# Designing a minibinder against an SMI1/KNR4 family protein

A phenylalanine stands out from a helix of our target, an SMI1/KNR4 family protein from Pseudomonadota. Small side chains lie beside it, a second phenylalanine is nearby, and acidic residues surround the patch. The binder is a helical protein of 88 residues. All structures and binding effects discussed here come from computation, with none measured.

Target sequence: MIIGNPLEIAIQLEYVIDYCSPSGFFNFVINDKLIPGKGVDTDLFVVIASLKESVNWYLQNEPKDIGDIKLESMDFSEGAPDNIIFLDCCELSDHGCVFWLGFDGDEERLFYSTDYEKTIQEQRYPKGTIANLINSLPNSFDLKINRINDDITNTEIIS

Starting binder sequence: MKRKLKLKKLFRYLKRYLRKFISIVIRLLEKGKIDKDDAFQIIDEAFEAIIYVFEIYGEDDEDFKKYVKRLPQEMKSEFDEILDRIEK

In silico complex, binder last:
Amino acid sequence: MIIGNPLEIAIQLEYVIDYCSPSGFFNFVINDKLIPGKGVDTDLFVVIASLKESVNWYLQNEPKDIGDIKLESMDFSEGAPDNIIFLDCCELSDHGCVFWLGFDGDEERLFYSTDYEKTIQEQRYPKGTIANLINSLPNSFDLKINRINDDITNTEIIS
Amino acid sequence: MKRKLKLKKLFRYLKRYLRKFISIVIRLLEKGKIDKDDAFQIIDEAFEAIIYVFEIYGEDDEDFKKYVKRLPQEMKSEFDEILDRIEK
């Protein structure tokens, strides 16, 4: 399933493995790319809960506006820079994918890496875009694997 | 600075592991393998065991102790919300 706007930013979420915890695929969709996009199974409860916690901490603590400070002048080597929030996406970081969030006025500045922080990229969105996207993620225990046959499933939300 | 970053990464890893453990307990509860009192007891004992290890390990580091003390409250609230949701 696709959550959010894939022309802006979205999340691909698929519950495909019914082990002891809900597992499947979790990818950000940014600029027509799946991130991490490697088809590696992920614990969906862990990643969703962690992302929501990161965003909710941010909303409660209201970090200061960082303005239009240039990405080239920022140092991520000692952790998140001041007033920039680490979006803890758990198992995605094992594949080199790491995300941070900051503000410039009416915009959110999403910083991310796909190469173990060797290079950092930035995308800008209207304020609330990232927070609303993450908070709109379903509870993983509300997900259901709908088996069509032994080889084909789809993901549904239990109502 | 480098030590503080290591502590933050360790704390994130612990949250990841505890969430995996919680999801397993919830699945066992949903399958009727344990009851709600069992689920609470198992989670509470896991939290206390992890807190104990980190209090010993981080005894000389007040910043680390602050991180460790927040963990049970944050995770227990999350667990309680999930159990309330399962009951409905």
């Amino acid at each position: 399933m696709i959550i959010g706007n894939p022309l802006e930013i979205a999340i691909q979420l698929e519950y495909v493995i019914d082990y002891c915890s809900p597992s499947g695929f979790f990818n950000f969709v940014i600029n027509d790319k799946l991130i991490p996009g490697k088809g590696v199974d992920t614990d969906l409860f862990v990643v969703i809960a962690s992302l929501k916690e990161s965003v909710n901490w941010y909303l409660q603590n209201e970090p200061k506006d960082i303005g239009d400070i240039k990405l080239e002048s920022m140092d991520f080597s000692e952790g998140a820079p001041d007033n920039i929030i680490f979006l803890d996406c758990c198992e995605l970081s094992d594949h080199g994918c790491v995300f941070w969030l900051g503000f410039d006025g009416d915009e959110e500045r999403l910083f991310y890496s796909t190469d173990y922080e060797k290079t950092i990229q930035e995308q800008r969105y209207p304020k609330g875009t990232i927070a609303n996207l993450i908070n709109s993620l379903p509870n993983s225990f509300d997900l259901k694997i709908n088996r069509i046959n032994d080889d084909i499933t789809n993901t549904e939300i239990i109502s | 600075m480098k030590r503080k970053l290591k502590l933050k990464k360790l704390f994130r890893y612990l949250k990841r592991y505890l969430r995996k453990f919680i999801s397993i307990v919830i699945r066992l509860l949903e399958k009727g393998k344990i009851d709600k009192d069992d689920a609470f007891q198992i989670i509470d004992e896991a939290f206390e065991a992890i807190i104990y290890v980190f209090e010993i390990y981080g005894e000389d580091d007040e910043d680390f102790k602050k991180y460790v003390k927040r963990l049970p409250q944050e995770m227990k609230s999350e667990f309680d919300e999930i159990l309330d949701r399962i009951e409905k």

The two phenylalanines are the target's F45 and F141. Helix 1 of the starting binder crosses this patch and offers lysines and arginines to the acids around it, while helix 3 contributes I82 and R85. Each new design is made from, and compared with, the best so far, called the working design. Replacements are always in the binder.

## Around the two phenylalanines

We begin with S to N at position 77, in helix 3, and predicted binding is unchanged. Neither side chain makes steady contact with the target. The binder's neighboring E78 now rests against target F45, with no evident benefit, and the starting sequence remains the working design.

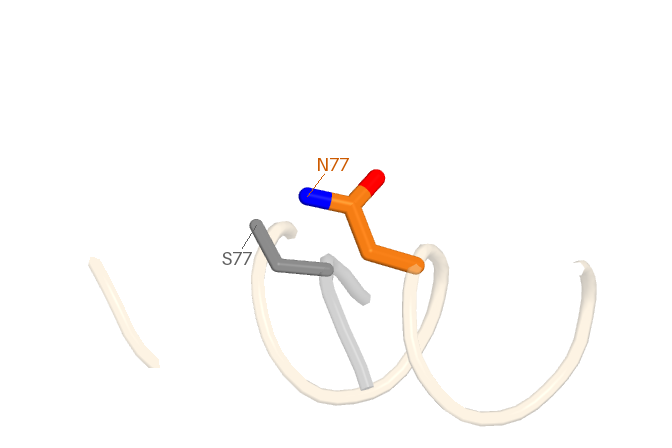
S to N at position 77, with no target residue near enough to draw; close-ups show the old side chain in gray, the new in orange and the target in blue. In every panel, a dashed line is a polar contact in that particular model; the text counts only contacts that most of the models share.

The next design combines I to R at position 26 with E to S at position 78. Predicted binding is sharply reduced, and the model cannot place the binder reliably. The binder's I26 had lain against target F141, while its E78 only grazed F45 and A49. A long, charged arginine may fit poorly at that hydrophobic contact, but the two replacements cannot be judged separately. Neither is kept.

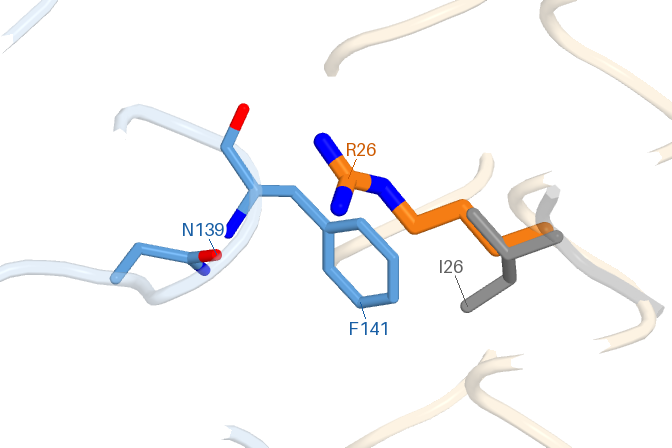
I to R at position 26, laid onto the earlier design's pose, with target N139 and F141.

With R to Y at position 19, in helix 1, predicted binding is improved. The arginine lay over target F45, V46 and A49 and formed a salt bridge with E53. The tyrosine gives up that bridge and covers V46, A49 and S50, small residues that plausibly leave room for a broad ring. Target E53 gains a hydrogen bond from binder Y67, and binder K15 adds a salt bridge to target D88. This becomes the working design.

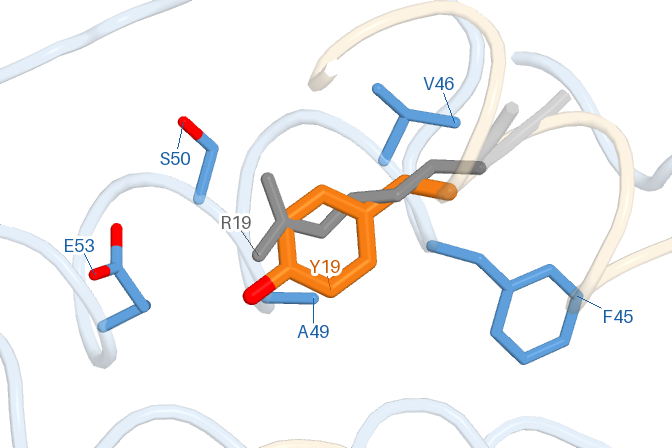
R to Y at position 19, with target F45, V46, A49, S50 and E53.

## The middle of helix 1 and the acidic rim

Pairing L to A at position 5 with K to E at position 20 greatly reduces predicted binding, leaving no dependable model of the complex. Binder L5 had touched the target's E78, and binder K20 had formed salt bridges with target D43 and E91. A glutamate facing two acids is likely to be repelled, although the shortened leucine may also contribute. The pair is dropped.

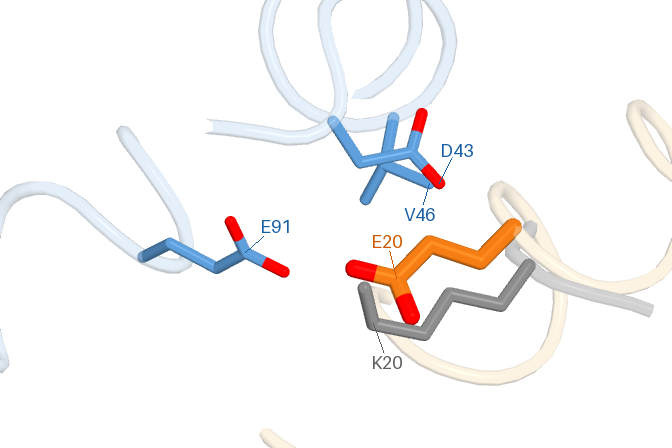
K to E at position 20, laid onto the earlier design's pose, with target D43, V46 and E91.

Now take K to Y at position 15 with K to Q at position 20. Predicted binding is again strongly reduced, and the binder's placement is uncertain. K15 had paired with target E53 and D88, and K20 with D43 and E91. Removing both positive charges probably costs much of the attraction to the rim, so both lysines stay.

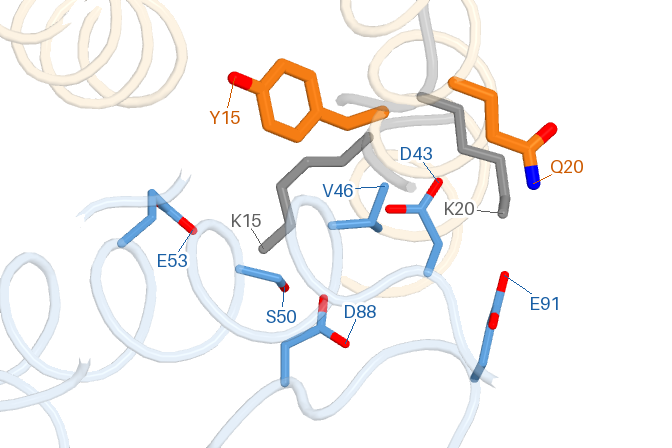
K to Y at position 15 and K to Q at position 20, laid onto the earlier design's pose, with target D43, E53, D88 and E91 among the residues drawn.

For Y to H at position 19 with S to D at position 23, predicted binding is much reduced, with no trustworthy arrangement of the two chains. Histidine offers a smaller, more polar ring to target V46, A49 and S50. Aspartate puts a charge where serine touched target F45, on an already acidic protein. Either could be responsible, and neither is retained.

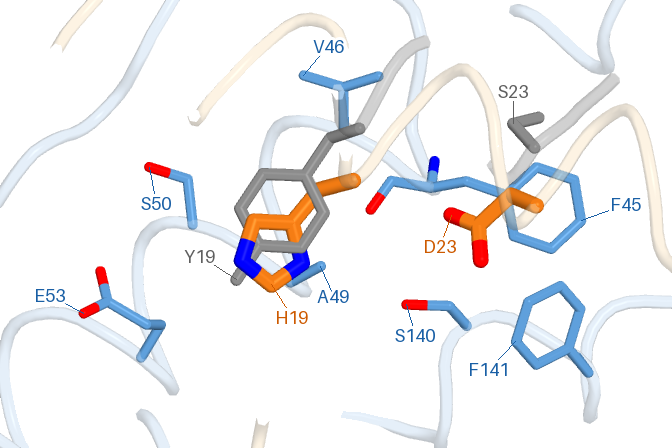
Y to H at position 19 and S to D at position 23, laid onto the earlier design's pose, with target F45, V46, A49, S50 and F141 among the residues drawn.

S to I at position 23, together with R to Q at position 85, leaves predicted binding unchanged. The isoleucine reaches beyond target F45 to C20, S21 and F141. The glutamine still touches target D142 but cannot form a salt bridge, and binder R27 loses its bridge to target D18. Added packing and lost charge pairs may offset each other. The working design stays as it is.

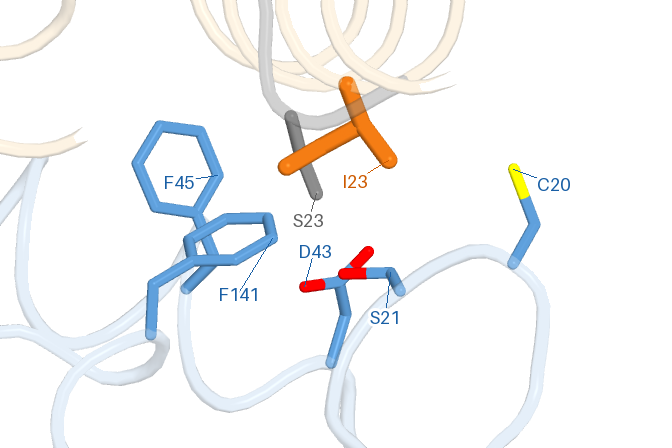
S to I at position 23, with target C20, S21, D43, F45 and F141.

## Helix 3 and the binder's N terminus

The next design has I to A at position 26 and R to Q at position 70, and its predicted binding is improved. Alanine still contacts target F141, so a methyl group appears sufficient there. In helix 3, glutamine keeps the arginine's contact with target W57, while the hydrogen bond shifts from target Q60 to E53. We cannot tell which replacement supplies the gain, and both enter the working design.

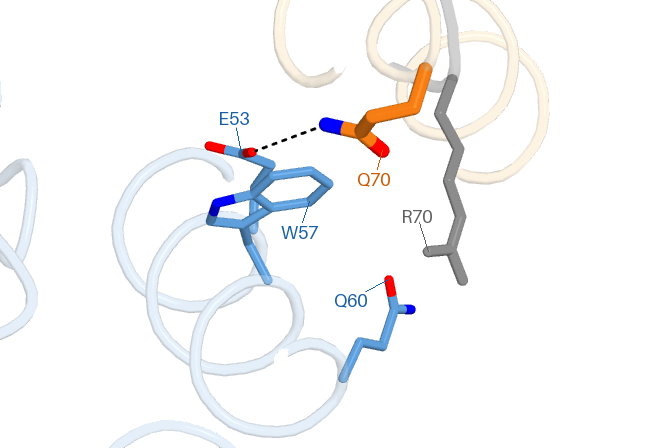
R to Q at position 70, with target E53, W57 and Q60.

Predicted binding is also improved by K to S at position 2 with E to Q at position 74. In the binder's N-terminal loop, the lysine only brushed the target's E78, whereas serine hydrogen-bonds to it through both backbone and side chain. Binder E74 had little contact with target E53 and shared its charge. The neutral glutamine settles against it, presumably because the repulsion is gone. Both are carried forward, their separate contributions unknown.

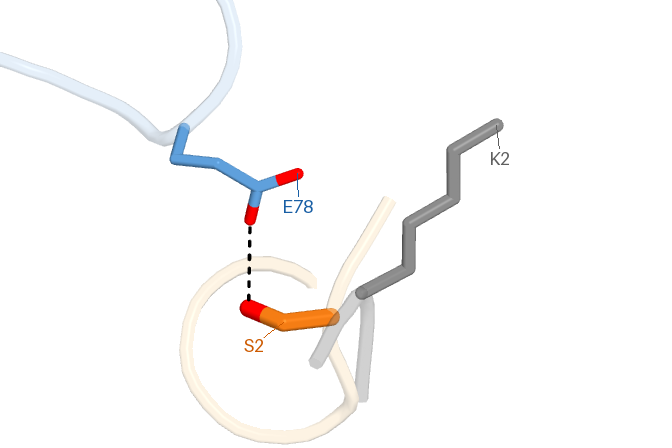
K to S at position 2, with the target's E78.

## The central patch and its flanks

Y to L at position 19 with R to Y at position 27 reduces predicted binding sharply. In the working design, binder Y19 now covers target F45 as well as V46, A49 and S50, and leucine touches the same four. At the far end of helix 1, R27 had a salt bridge to target D18, a hydrogen bond to the C20 backbone, and contact with C20 and F141. Tyrosine retains only the touch on C20. Those losses may explain part of the decline, and the pair is set aside.

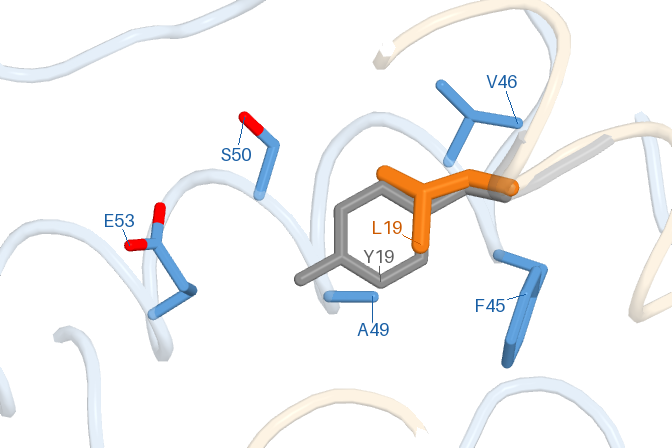
Y to L at position 19 in the design with Y27, with target F45, V46, A49, S50 and E53.

When Y to L at position 19 comes with E to N at position 81, predicted binding is reduced, though less severely. Binder E81 merely skimmed target N139, and asparagine has no lasting contact. Leucine keeps the tyrosine's four partners, while binder R16 slips off target V46. Since position 81 does so little, suspicion falls on the leucine, which may cover the patch less well than a ring. The working design stands.

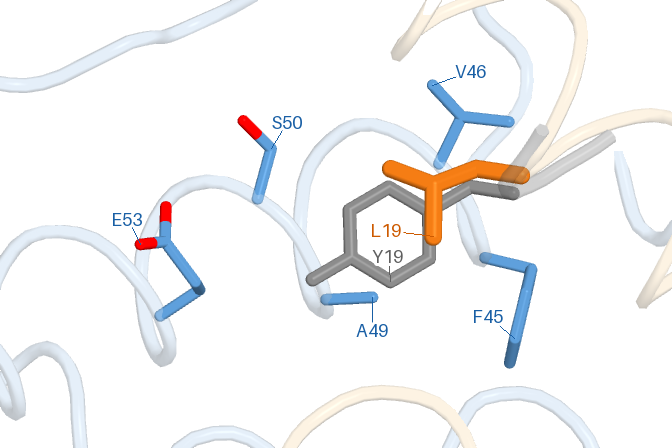
Y to L at position 19 in the design with N81, with target F45, V46, A49, S50 and E53.

Combining Y to L at position 19 with R to Y at position 85 gives greatly reduced predicted binding. Leucine again preserves its contacts. Y85 lies against target F141 and D142 but gives up the salt bridge to D142, and binder K66 and Q70 both leave target W57. The earlier design with Q85 tolerated losing that bridge, so the leucine or a shift of helix 3 may matter more. This design is not kept.

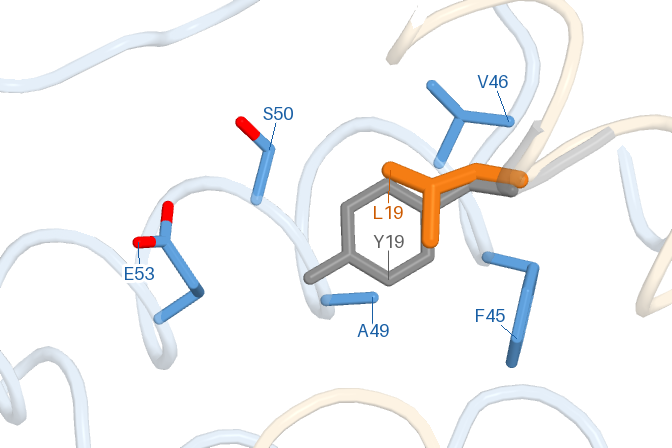
Y to L at position 19 in the design with Y85, with target F45, V46, A49, S50 and E53.

With Y to L at position 19 and I to A at position 82, predicted binding is also far lower. The leucine's partners are the same, but where binder I82 spanned target F45 and F141, alanine reaches only F141. Binder S23 and R27 lose F141, and R27 loses its hydrogen bond to the target's C20 backbone. Shrinking two side chains around F45 plausibly loosens the center of the interface, so neither replacement goes forward.

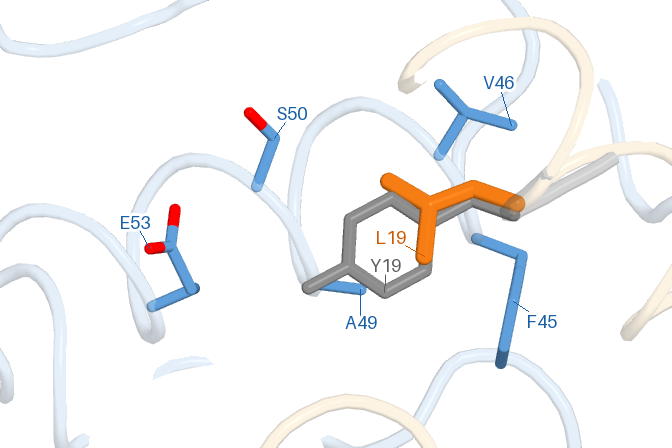
Y to L at position 19 in the design with A82, with target F45, V46, A49, S50 and E53.

Next come I to F at position 22 and S to N at position 77, with no real change in predicted binding. The larger ring makes less contact with target F45 than isoleucine did, and position 77 again has no steady partner. Binder M75 moves onto F45, while binder Y19 leaves it and hydrogen-bonds to target E53. The contacts seem to be traded evenly, and the working design is retained.

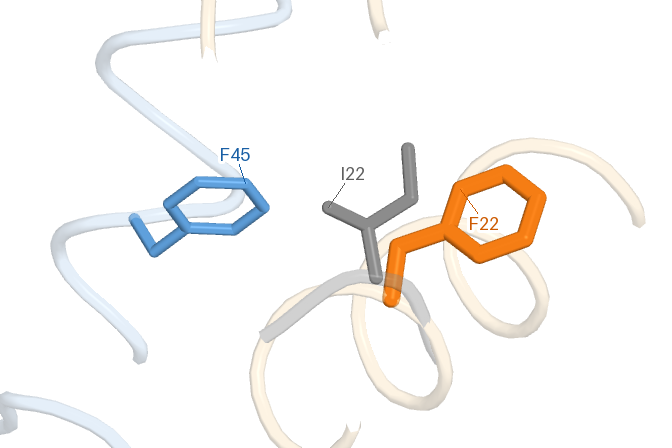
I to F at position 22, with target F45.

Y to L at position 19 with R to F at position 27 results in reduced predicted binding. Here leucine touches only target V46 and S50. The phenylalanine spreads over the target's loop from D18 to S21 and reaches F141, but it can make neither the arginine's salt bridge nor its hydrogen bond. Touching more residues does not make this a better design, and it is discarded. All five designs with L19 fare worse, which implicates the leucine, although it is never tested alone.

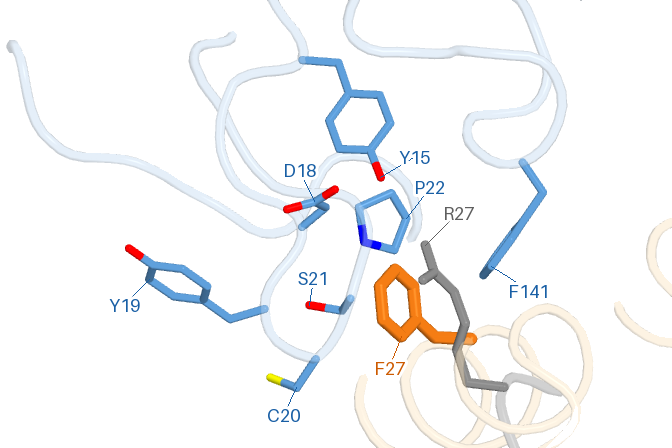
R to F at position 27, with the target's D18, Y19, C20, S21 and F141 among the residues drawn.

## Charged and polar contacts at the edge

K to R at position 9, early in helix 1, leaves predicted binding unchanged. The lysine scarcely reached target E117, and arginine forms a salt bridge with it. A peripheral bridge may be worth little because water competes for both charges. The working design keeps K9.

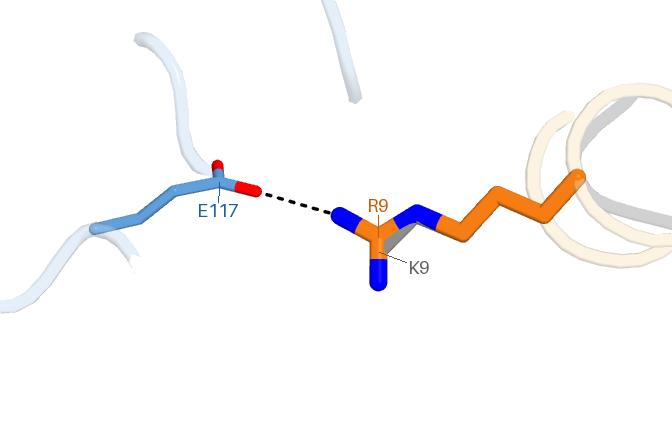
K to R at position 9, with target E117.

For K to I at position 9 with E to R at position 78, predicted binding is reduced. Isoleucine loses the faint contact with target E117. The binder's R78 touches target F45 and A49 but brings its positive charge close to target K52, a possible source of repulsion even on this acidic surface. Binder K15 and R27 also lose hydrogen bonds, to target S50 and the C20 backbone respectively. Neither replacement is adopted.

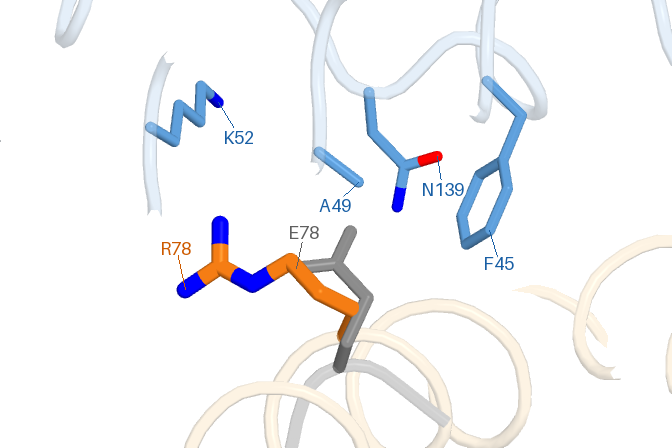
E to R at position 78, with target F45, A49, K52 and N139.

A design with K to Y at position 20 and Q to H at position 74 shows essentially unchanged predicted binding. Tyrosine forfeits the salt bridge to target D43 and only grazes S21, D43 and V46, while histidine sits against target E53 as glutamine did. The contacts do not explain why the loss is tolerated, but K20 is evidently dispensable in this combination. The working design does not change.

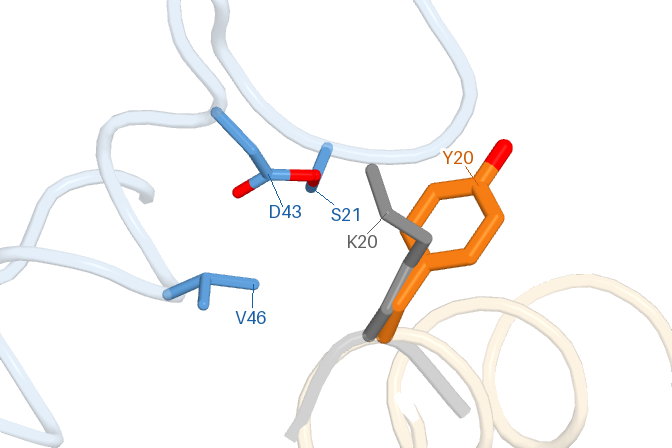
K to Y at position 20, with target S21, D43 and V46.

## The whole interface

The best design overall carries five replacements: K to S at position 2, R to Y at position 19, I to A at position 26, R to Q at position 70 and E to Q at position 74. Its predicted binding is greatly improved over the start, and its interface is modelled with confidence.

Final binder sequence: MSRKLKLKKLFRYLKRYLYKFISIVARLLEKGKIDKDDAFQIIDEAFEAIIYVFEIYGEDDEDFKKYVKQLPQQMKSEFDEILDRIEK

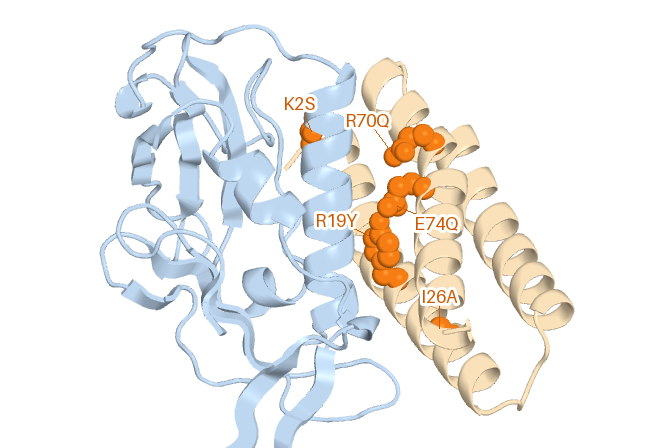
The final complex, with the target in pale blue, the binder in pale orange and the side chains that differ from the start as orange spheres.

At the center, the predictions favor tyrosine at binder position 19, over target F45, V46, A49 and S50. This is the only gain traced to a single replacement. Binder I22 and I82 add hydrophobic packing on F45, with I82 also reaching F141. Alanine suffices at position 26, and position 23 accepts serine or isoleucine.

Around that patch, the favored design uses positive side chains: binder K15 toward target E53 and D88, R16 toward D94, and R27 toward D18, with both arginines also bonding to the target's backbone. Binder K20 and R85 add salt bridges that some combinations can do without. Neutral polar residues are favored at binder positions 70 and 74, beside target W57 and E53, and at position 2, beside the target's E78.

The predictions argue against leucine or histidine at position 19, acids at 20 or 23, arginine at 26 or 78, aromatic rings at 27, alanine at 82, and removing the charges at 15 and 20 together. Each of these warnings comes from paired replacements, so individual blame remains an inference.